# A helical minibinder for an MPN domain-containing protein

A phenylalanine on a short helix is the landmark of this site on an MPN domain-containing protein. Nearby lie a strand and a longer helix, where leucines mingle with glutamates and arginines. The binder is a 94-residue miniprotein with three helices. All structures and binding changes described here are computed predictions, not observations.

Target sequence: MVVRDDLGRYSFRGKQTEQDILGVAEDILLRRLDRLGTMTSPTESAAFLRMRLAHLPHEEFHAVWLDNRHRVLTVESVARGTIDSATIHVREVVKSALRWNAAAVIFAHNHPSGDAEPSSADRAITRQLKEALTLVEVRVLDHIVVANGGTVSLAQRGWC

Starting binder: GDEDEEEVRDILEEIRALLAALQAILDRYEARSGGRSEALEEARAAVREAQREARRFRRSKERSAAEARALLSSIPVKLIPYLRRLRRELRRRQ

The two are predicted to dock like this:
């Protein structure tokens, strides 16, 4: 059995199985994940993604996997390096969507240059991923390009 | 907007405490299970990476309460899947 004290600290009481121990860790995190439900708004998503990506000296492509209520299931790094159809393997993205049991996704990547304007390659891979994920009933909600100077939403541009 | 520096510090302390608790829980699990696994090492690595991200944020010149809250919120998102994977592997061994 696991109890939370008045100071927010966790302790174990009584007999603990390996499953009980891991259950404590998951419960701690699930309580905080429930607090995230209203923090998946566009503004909070952009701040979250900027924090995660803006400092990187190279391009990374990430997927924010979402459930039916658009709550965040996980954020996964999909690829590192130049973002195009040769570095983004659509098959692997689809496998990940199914592994996480996602209903929707927001994609993001950074431009180390500081210019958040989406390239033609960014638009092409987004279209490819949307086509593939639609077949398995996973909605691509947006693709956000992150740079030090700001963010650009492909959905707001009508390109997603 | 303007950041409440006290709020940022409070959030960073909360992140530190959370990650320390998760690390201690994984240590206890390892002691009980009697060894390493790839899933356990991946979970530990994920906790360490979250700790590094928090340290980078603490040193950042441009930090806001919104960014601190986003960082705190990212932790369950990143770590729950590792714990679920580890629990699935545990069930398979039984």
């Amino acid at each position: 059995m696991v109890v939370r004290d008045d100071l927010g600290r966790y302790s174990f009481r009584g007999k603990q199985t390996e499953q009980d121990i891991l259950g404590v860790a998951e419960d701690i995190l699930l309580r905080r994940l429930d607090r995230l439900g209203t923090m998946t708004s566009p503004t909070e998503s952009a701040a979250f993604l900027r924090m995660r990506l803006a400092h990187l000296p190279h391009e990374e492509f990430h997927a924010v996997w979402l459930d039916n209520r658009h709550r965040v299931l996980t954020v996964e790094s999909v690829a590192r390096g130049t973002i195009d159809s040769a570095t983004i393997h659509v098959r692997e993205v689809v496998k990940s969507a199914l592994r996480w049991n996602a209903a929707a996704v927001i994609f993001a990547h950074n431009h180390p240059s500081g210019d958040a304007e989406p390239s033609s390659a960014d638009r092409a891979i987004t279209r490819q991923l949307k086509e593939a994920l639609t077949l398995v009933e996973v909605r691509v909600l947006d693709h956000i390009v992150v740079a030090n100077g700001g963010t650009v939403s492909l959905a707001q541009r009508g390109w997603c | 907007g303007d950041e409440d520096e006290e709020e940022v510090r409070d959030i960073l302390e909360e992140i530190r405490a959370l990650l320390a608790a998760l690390q201690a829980i994984l240590d206890r699990y390892e002691a009980r299970s009697g060894g390493r696994s790839e899933a356990l090492e991946e979970a530990r690595a994920a906790v360490r990476e979250a700790q590094r991200e928090a340290r980078r944020f603490r040193r950042s010149k441009e930090r806001s309460a919104a960014e601190a809250r986003a960082l705190l919120s990212s932790i369950p998102v990143k770590l729950i899947p590792y714990l679920r994977r580890l629990r699935r592997e545990l069930r398979r061994r039984q």

The starting design has no reliably modelled position on the target. Each variant adds two edits to the running best and is compared with it.

## L18Y/E67L

Binder Leu18 in helix 1 becomes tyrosine, and Glu67 in helix 3 becomes leucine. Neither has known contacts at this stage. Computed binding goes down. The placement remains uncertain, so no contact explains the decline.

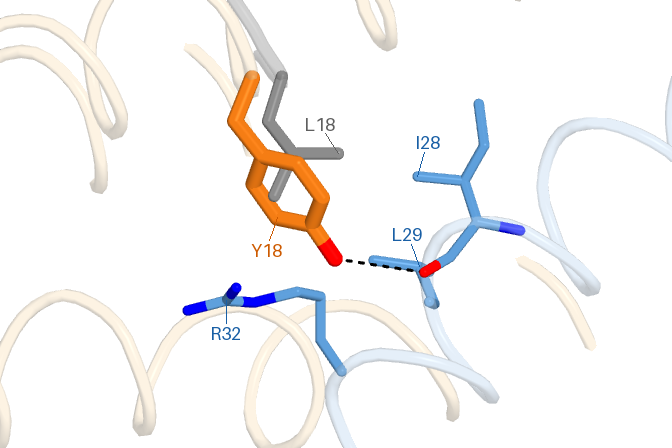
The L18Y edit near target Ile28, Leu29 and Arg32, with the old side chain gray, the new one orange and target residues blue. These views use one predicted model apiece and draw its polar contacts as dashes; only those that persist from model to model count as bonds in the text.

## Y29Q/R56Q

Glutamine replaces binder Tyr29 in helix 1 and Arg56 in helix 2, both without established partners. The modelled interaction gets weaker. This variant also finds no dependable position, and the starting design is kept.

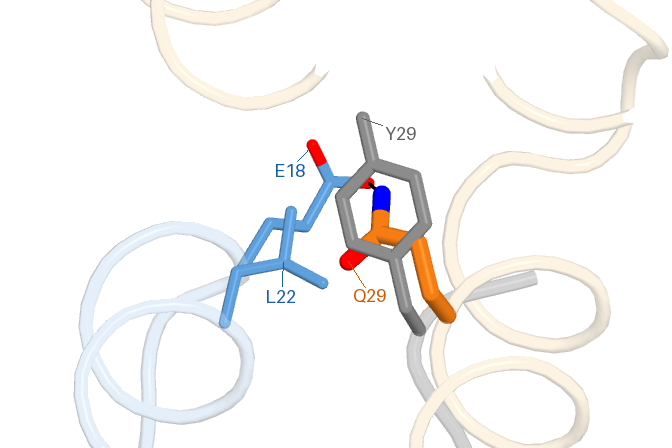
Y29Q near target Glu18 and Leu22, with the old binder superimposed on the variant's pose.

## S74Y/L83I

In helix 3, binder Ser74 gains an aromatic ring and Leu83 becomes its isomer, isoleucine. Neither has assigned contacts beforehand. The variant is predicted to bind more tightly and becomes the running best.

A credible complex now appears. Binder Tyr74 lies against target Phe48 and Arg52, hydrogen-bonding to the latter, while Ile83 meets target Ala25 and Glu26. The ring plausibly supplies an anchor that serine cannot, although the edits are not tested separately.

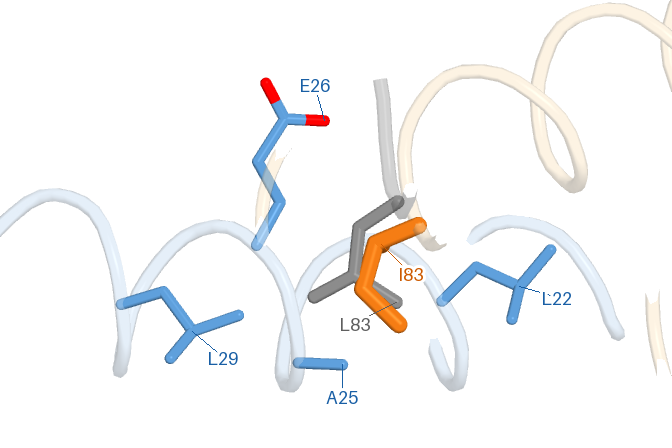
L83I beside target Leu22, Ala25, Glu26 and Leu29.

## Y29K/R91H

Binder Tyr29, which rests on target Glu18 and Leu22, becomes lysine. Arg91, which only grazes target Gln19, becomes histidine. Computed binding goes down, and the placement turns uncertain. Both variants that remove Tyr29 fare worse, suggesting that its ring covers this patch better than a flexible polar chain, though each carries a second edit.

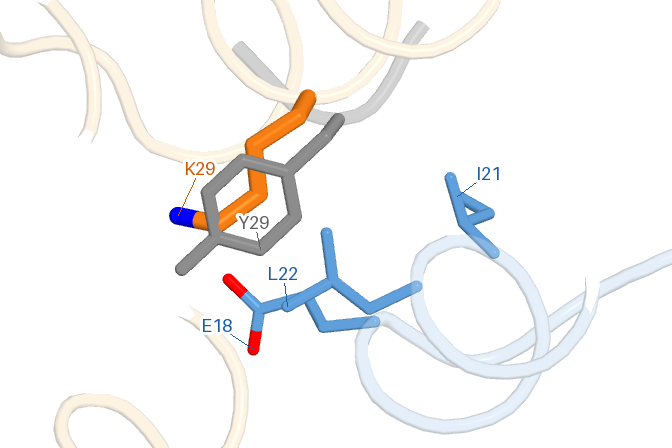
Y29K near target Glu18, Ile21 and Leu22, with the variant superimposed on the earlier pose.

## S73P/R84Y

Proline replaces binder Ser73, which touches target Leu36. Tyrosine replaces Arg84, which forms a salt bridge with target Glu26. Computed binding holds about level, so the running best stays.

Binder Pro73 reaches target Phe48 as well as Leu36, and Tyr84 hydrogen-bonds to target Glu26. Added nonpolar contact may offset the missing charge pair and hydrogen bonds lost elsewhere.

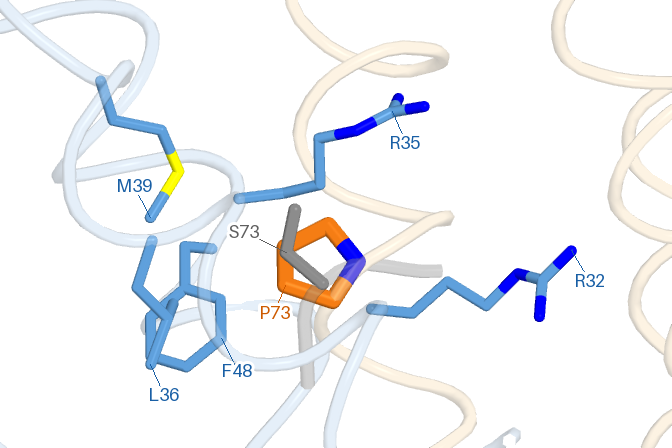
S73P among target Arg32, Arg35, Leu36, Met39 and Phe48.

## E67D/R84E

Binder Glu67, which touches target Ala47, is shortened to aspartate, and Arg84, the partner of target Glu26, becomes glutamate. The variant is predicted to bind more weakly and has no trustworthy pose. Repulsion between binder Glu84 and target Glu26 is a likely cause, though aspartate's lower helix propensity could contribute.

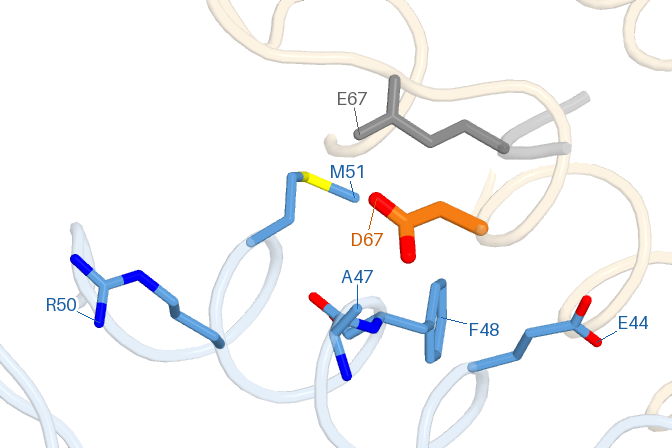
E67D near target Glu44, Ala47, Phe48, Arg50 and Met51.

## E14L/E62R

Binder Glu14 in helix 1 forms a salt bridge with target Arg32, and Glu62 in a loop forms one with target Arg50. They become leucine and arginine, respectively. The modelled interaction gets weaker, and the arrangement is no longer well defined. Neither replacement can pair with an arginine's positive charge, which probably explains the loss.

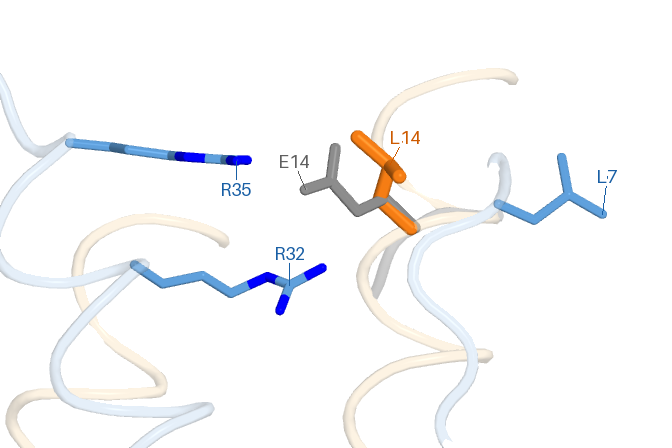
E14L near target Leu7, Arg32 and Arg35, with the variant overlaid on the earlier pose.

## E67Q/I80L

Binder Glu67, beside target Ala47, becomes glutamine. Ile80, which contacts target Leu29, Leu30 and Leu33, becomes leucine. Computed binding is essentially unchanged, and neither edit is kept here.

Binder Gln67 touches target Met51 instead, while Leu80 retains target Leu29 and Leu30 and trades Leu33 for Glu26. Either isomer seems to suit this leucine-rich surface.

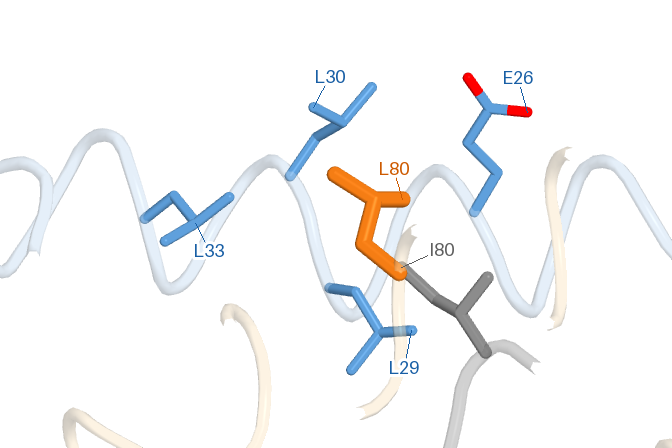
I80L against target Glu26, Leu29, Leu30 and Leu33.

## L18A/R56E

Binder Leu18, which leans on target Arg32, shrinks to alanine, and Arg56, next to target His55, becomes glutamate. The modelled interaction stays much the same, as does the running best.

Binder Ala18 just brushes target Ile28 and Arg32, and Glu56 has no lasting partner. Neither original side chain appears essential in this design.

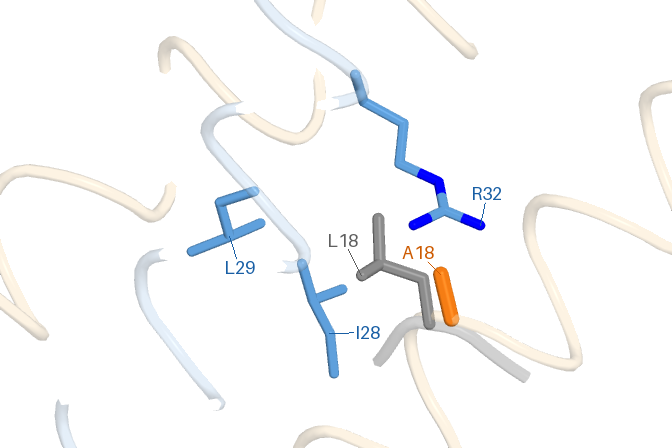
L18A opposite target Ile28, Leu29 and Arg32.

## I25A/R84A

Alanine replaces binder Ile25, which nestles against target Phe12, Ile21 and Ala25, and also Arg84, which pairs with target Glu26. Computed binding goes down, leaving no reliable complex. A methyl group can neither fill the nonpolar patch nor bond to the glutamate, and either loss could be responsible.

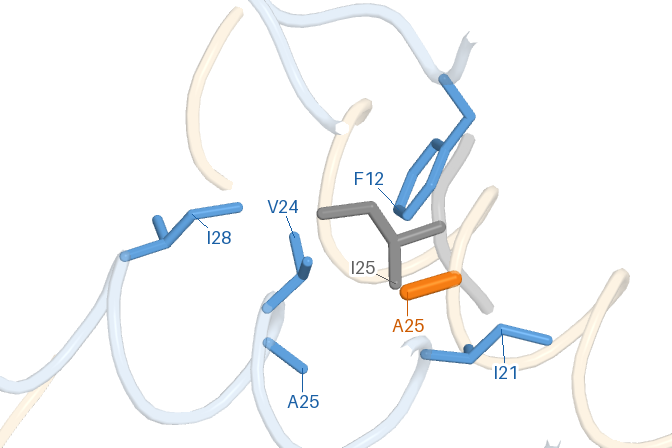
I25A facing target Phe12, Ile21, Val24, Ala25 and Ile28.

## R28K/R69Q

Binder Arg28, lying along target Phe12 and Ile21, becomes lysine. Arg69, which has no persistent target contact, becomes glutamine. The variant is predicted to bind about as tightly as the running best and is set aside.

Binder Lys28 keeps both contacts and adds target Gln16, while Gln69 remains unengaged. The hydrocarbon stem shared by arginine and lysine probably does the work at position 28.

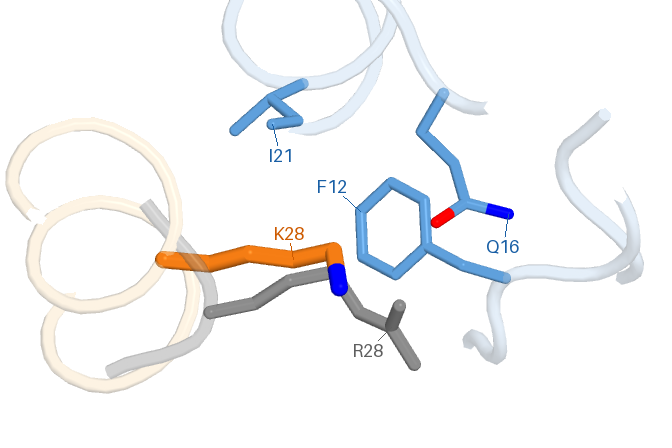
R28K alongside target Phe12, Gln16 and Ile21.

## L18G/P76H

Glycine replaces binder Leu18, next to target Arg32. Histidine replaces Pro76, which sits in helix 3 against target Leu29, Arg32 and Leu33. The modelled interaction gets weaker, and the pose becomes doubtful. Since alanine is tolerated at 18, lost bulk there is an unlikely explanation. Glycine may loosen the helix, or polar histidine may fit poorly between the target's leucines.

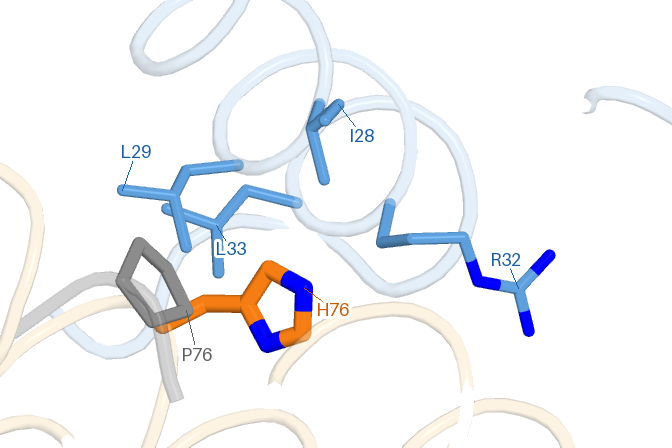
P76H near target Ile28, Leu29, Arg32 and Leu33.

## S33H/V77F

Binder Ser33, whose backbone hydrogen-bonds to target Glu18, becomes histidine. Val77, which touches strand-region target residues Val72, Thr74 and Val75, becomes phenylalanine. Computed binding hardly moves, and the running best stands.

Binder His33 adds a side-chain hydrogen bond to target Glu18. Phe77 contacts target Arg52 and Val75 but not Val72 or Thr74, and binder Tyr74 loses its hydrogen bond to target Arg52. Gains and losses may simply cancel.

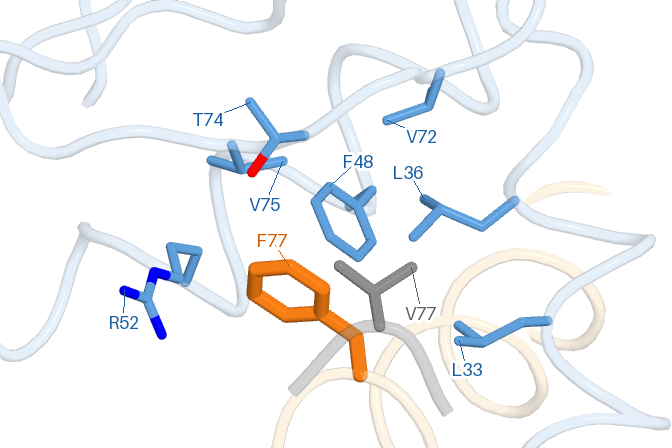
V77F among target Leu33, Leu36, Phe48, Arg52, Val72, Thr74 and Val75.

## P76I/I80L

Binder Pro76, against target Leu29, Arg32 and Leu33, becomes isoleucine. Ile80, against target Leu29, Leu30 and Leu33, becomes leucine. The variant is predicted to bind far more tightly, and both edits enter the running best.

Binder Ile76 keeps the same partners, while Leu80 gives up target Leu33. In helix 1, binder Leu18 and Leu22 both reach target Ile28, and Leu18 also meets target Leu29. Isoleucine restores the backbone hydrogen bond that proline cannot donate and stays nonpolar, so a more regular, better-seated helix is a reasonable inference. The earlier neutral variant containing I80L points toward P76I, but the edits may cooperate.

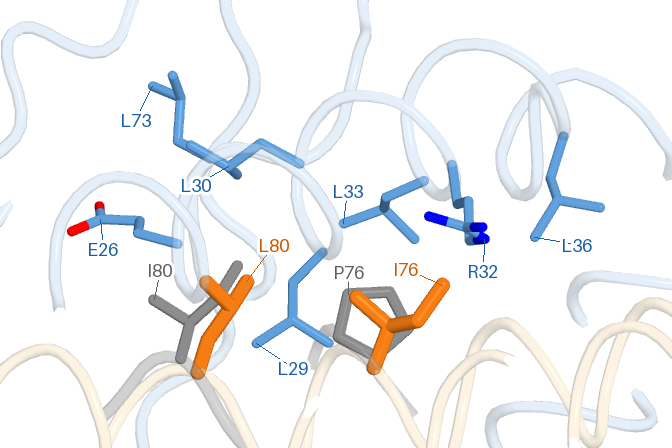
P76I/I80L near target Glu26, Leu29, Leu30, Arg32, Leu33, Leu36 and Leu73, with the old binder superimposed on the new pose.

## S73F/V77F

Phenylalanine replaces two binder residues a helical turn apart. Ser73 now hydrogen-bonds to target Thr38 and touches Phe48, while Val77 contacts target Leu33, Phe48 and Val75. Computed binding goes up, and both edits are carried forward.

Binder Phe73 settles among target Leu33, Leu36, Thr38, Met39, Glu44, Phe48 and Val72. Phe77 keeps valine's partners and adds target Val72 and Thr74, and binder Arg69 hydrogen-bonds to the target backbone at Leu36 and Thr38. The rings probably fill a hollow that smaller residues leave open. V77F brings no net gain in its earlier pairing, so its value may depend on Phe73 or the reshaped helix.

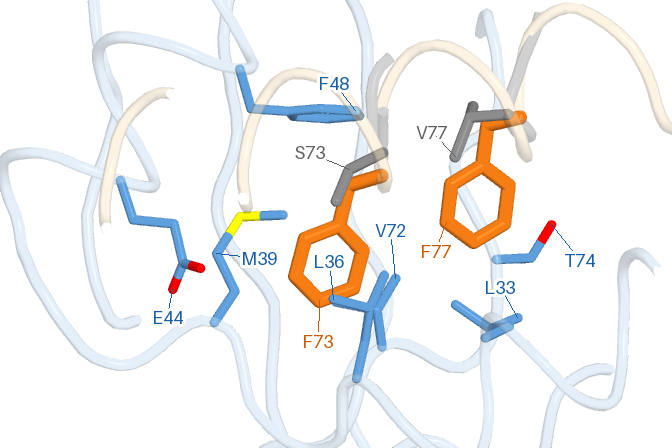
S73F/V77F among target Leu33, Leu36, Met39, Glu44, Phe48, Val72 and Thr74.

## The final design

The best design overall carries S73F/S74Y/P76I/V77F/L80-for-Ile and L83I, all in helix 3. It has a confidently modelled interface and is predicted to bind far more tightly than the start.

Final binder: GDEDEEEVRDILEEIRALLAALQAILDRYEARSGGRSEALEEARAAVREAQREARRFRRSKERSAAEARALLFYIIFKLLPYIRRLRRELRRRQ

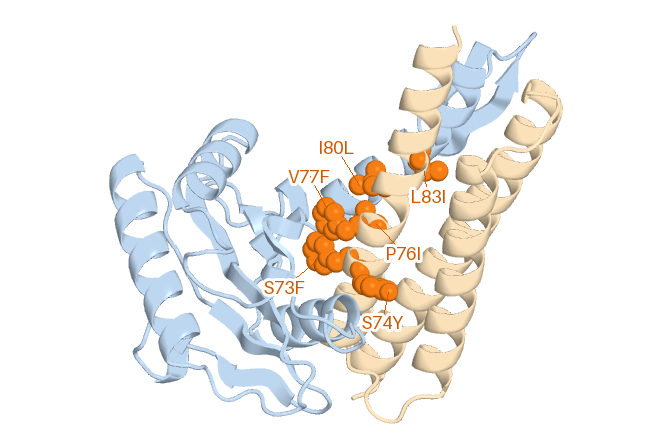
The final complex, with the target pale blue, the binder pale orange and side chains that differ from the start as orange spheres.

## What the target wants

The predictions favor a nonpolar face on binder helix 3. Aromatic rings at 73, 74 and 77 surround target Phe48, and branched aliphatic residues at 76, 80 and 83 follow the target helix from Leu33 back to Ala25. Helix 1 extends this surface, with Ile25 against target Ile21 and Tyr29 against target Leu22.

Around that core, the predictions favor complementary polar groups: acids at binder positions 14 and 67 for the target's arginines, and a long hydrogen-bond donor at 84 for target Glu26. They argue against proline or histidine at 76, glycine at 18, trimming Ile25, removing the ring at 29 and facing a target charge with a like one. Because edits come in pairs, each single-position preference remains an inference.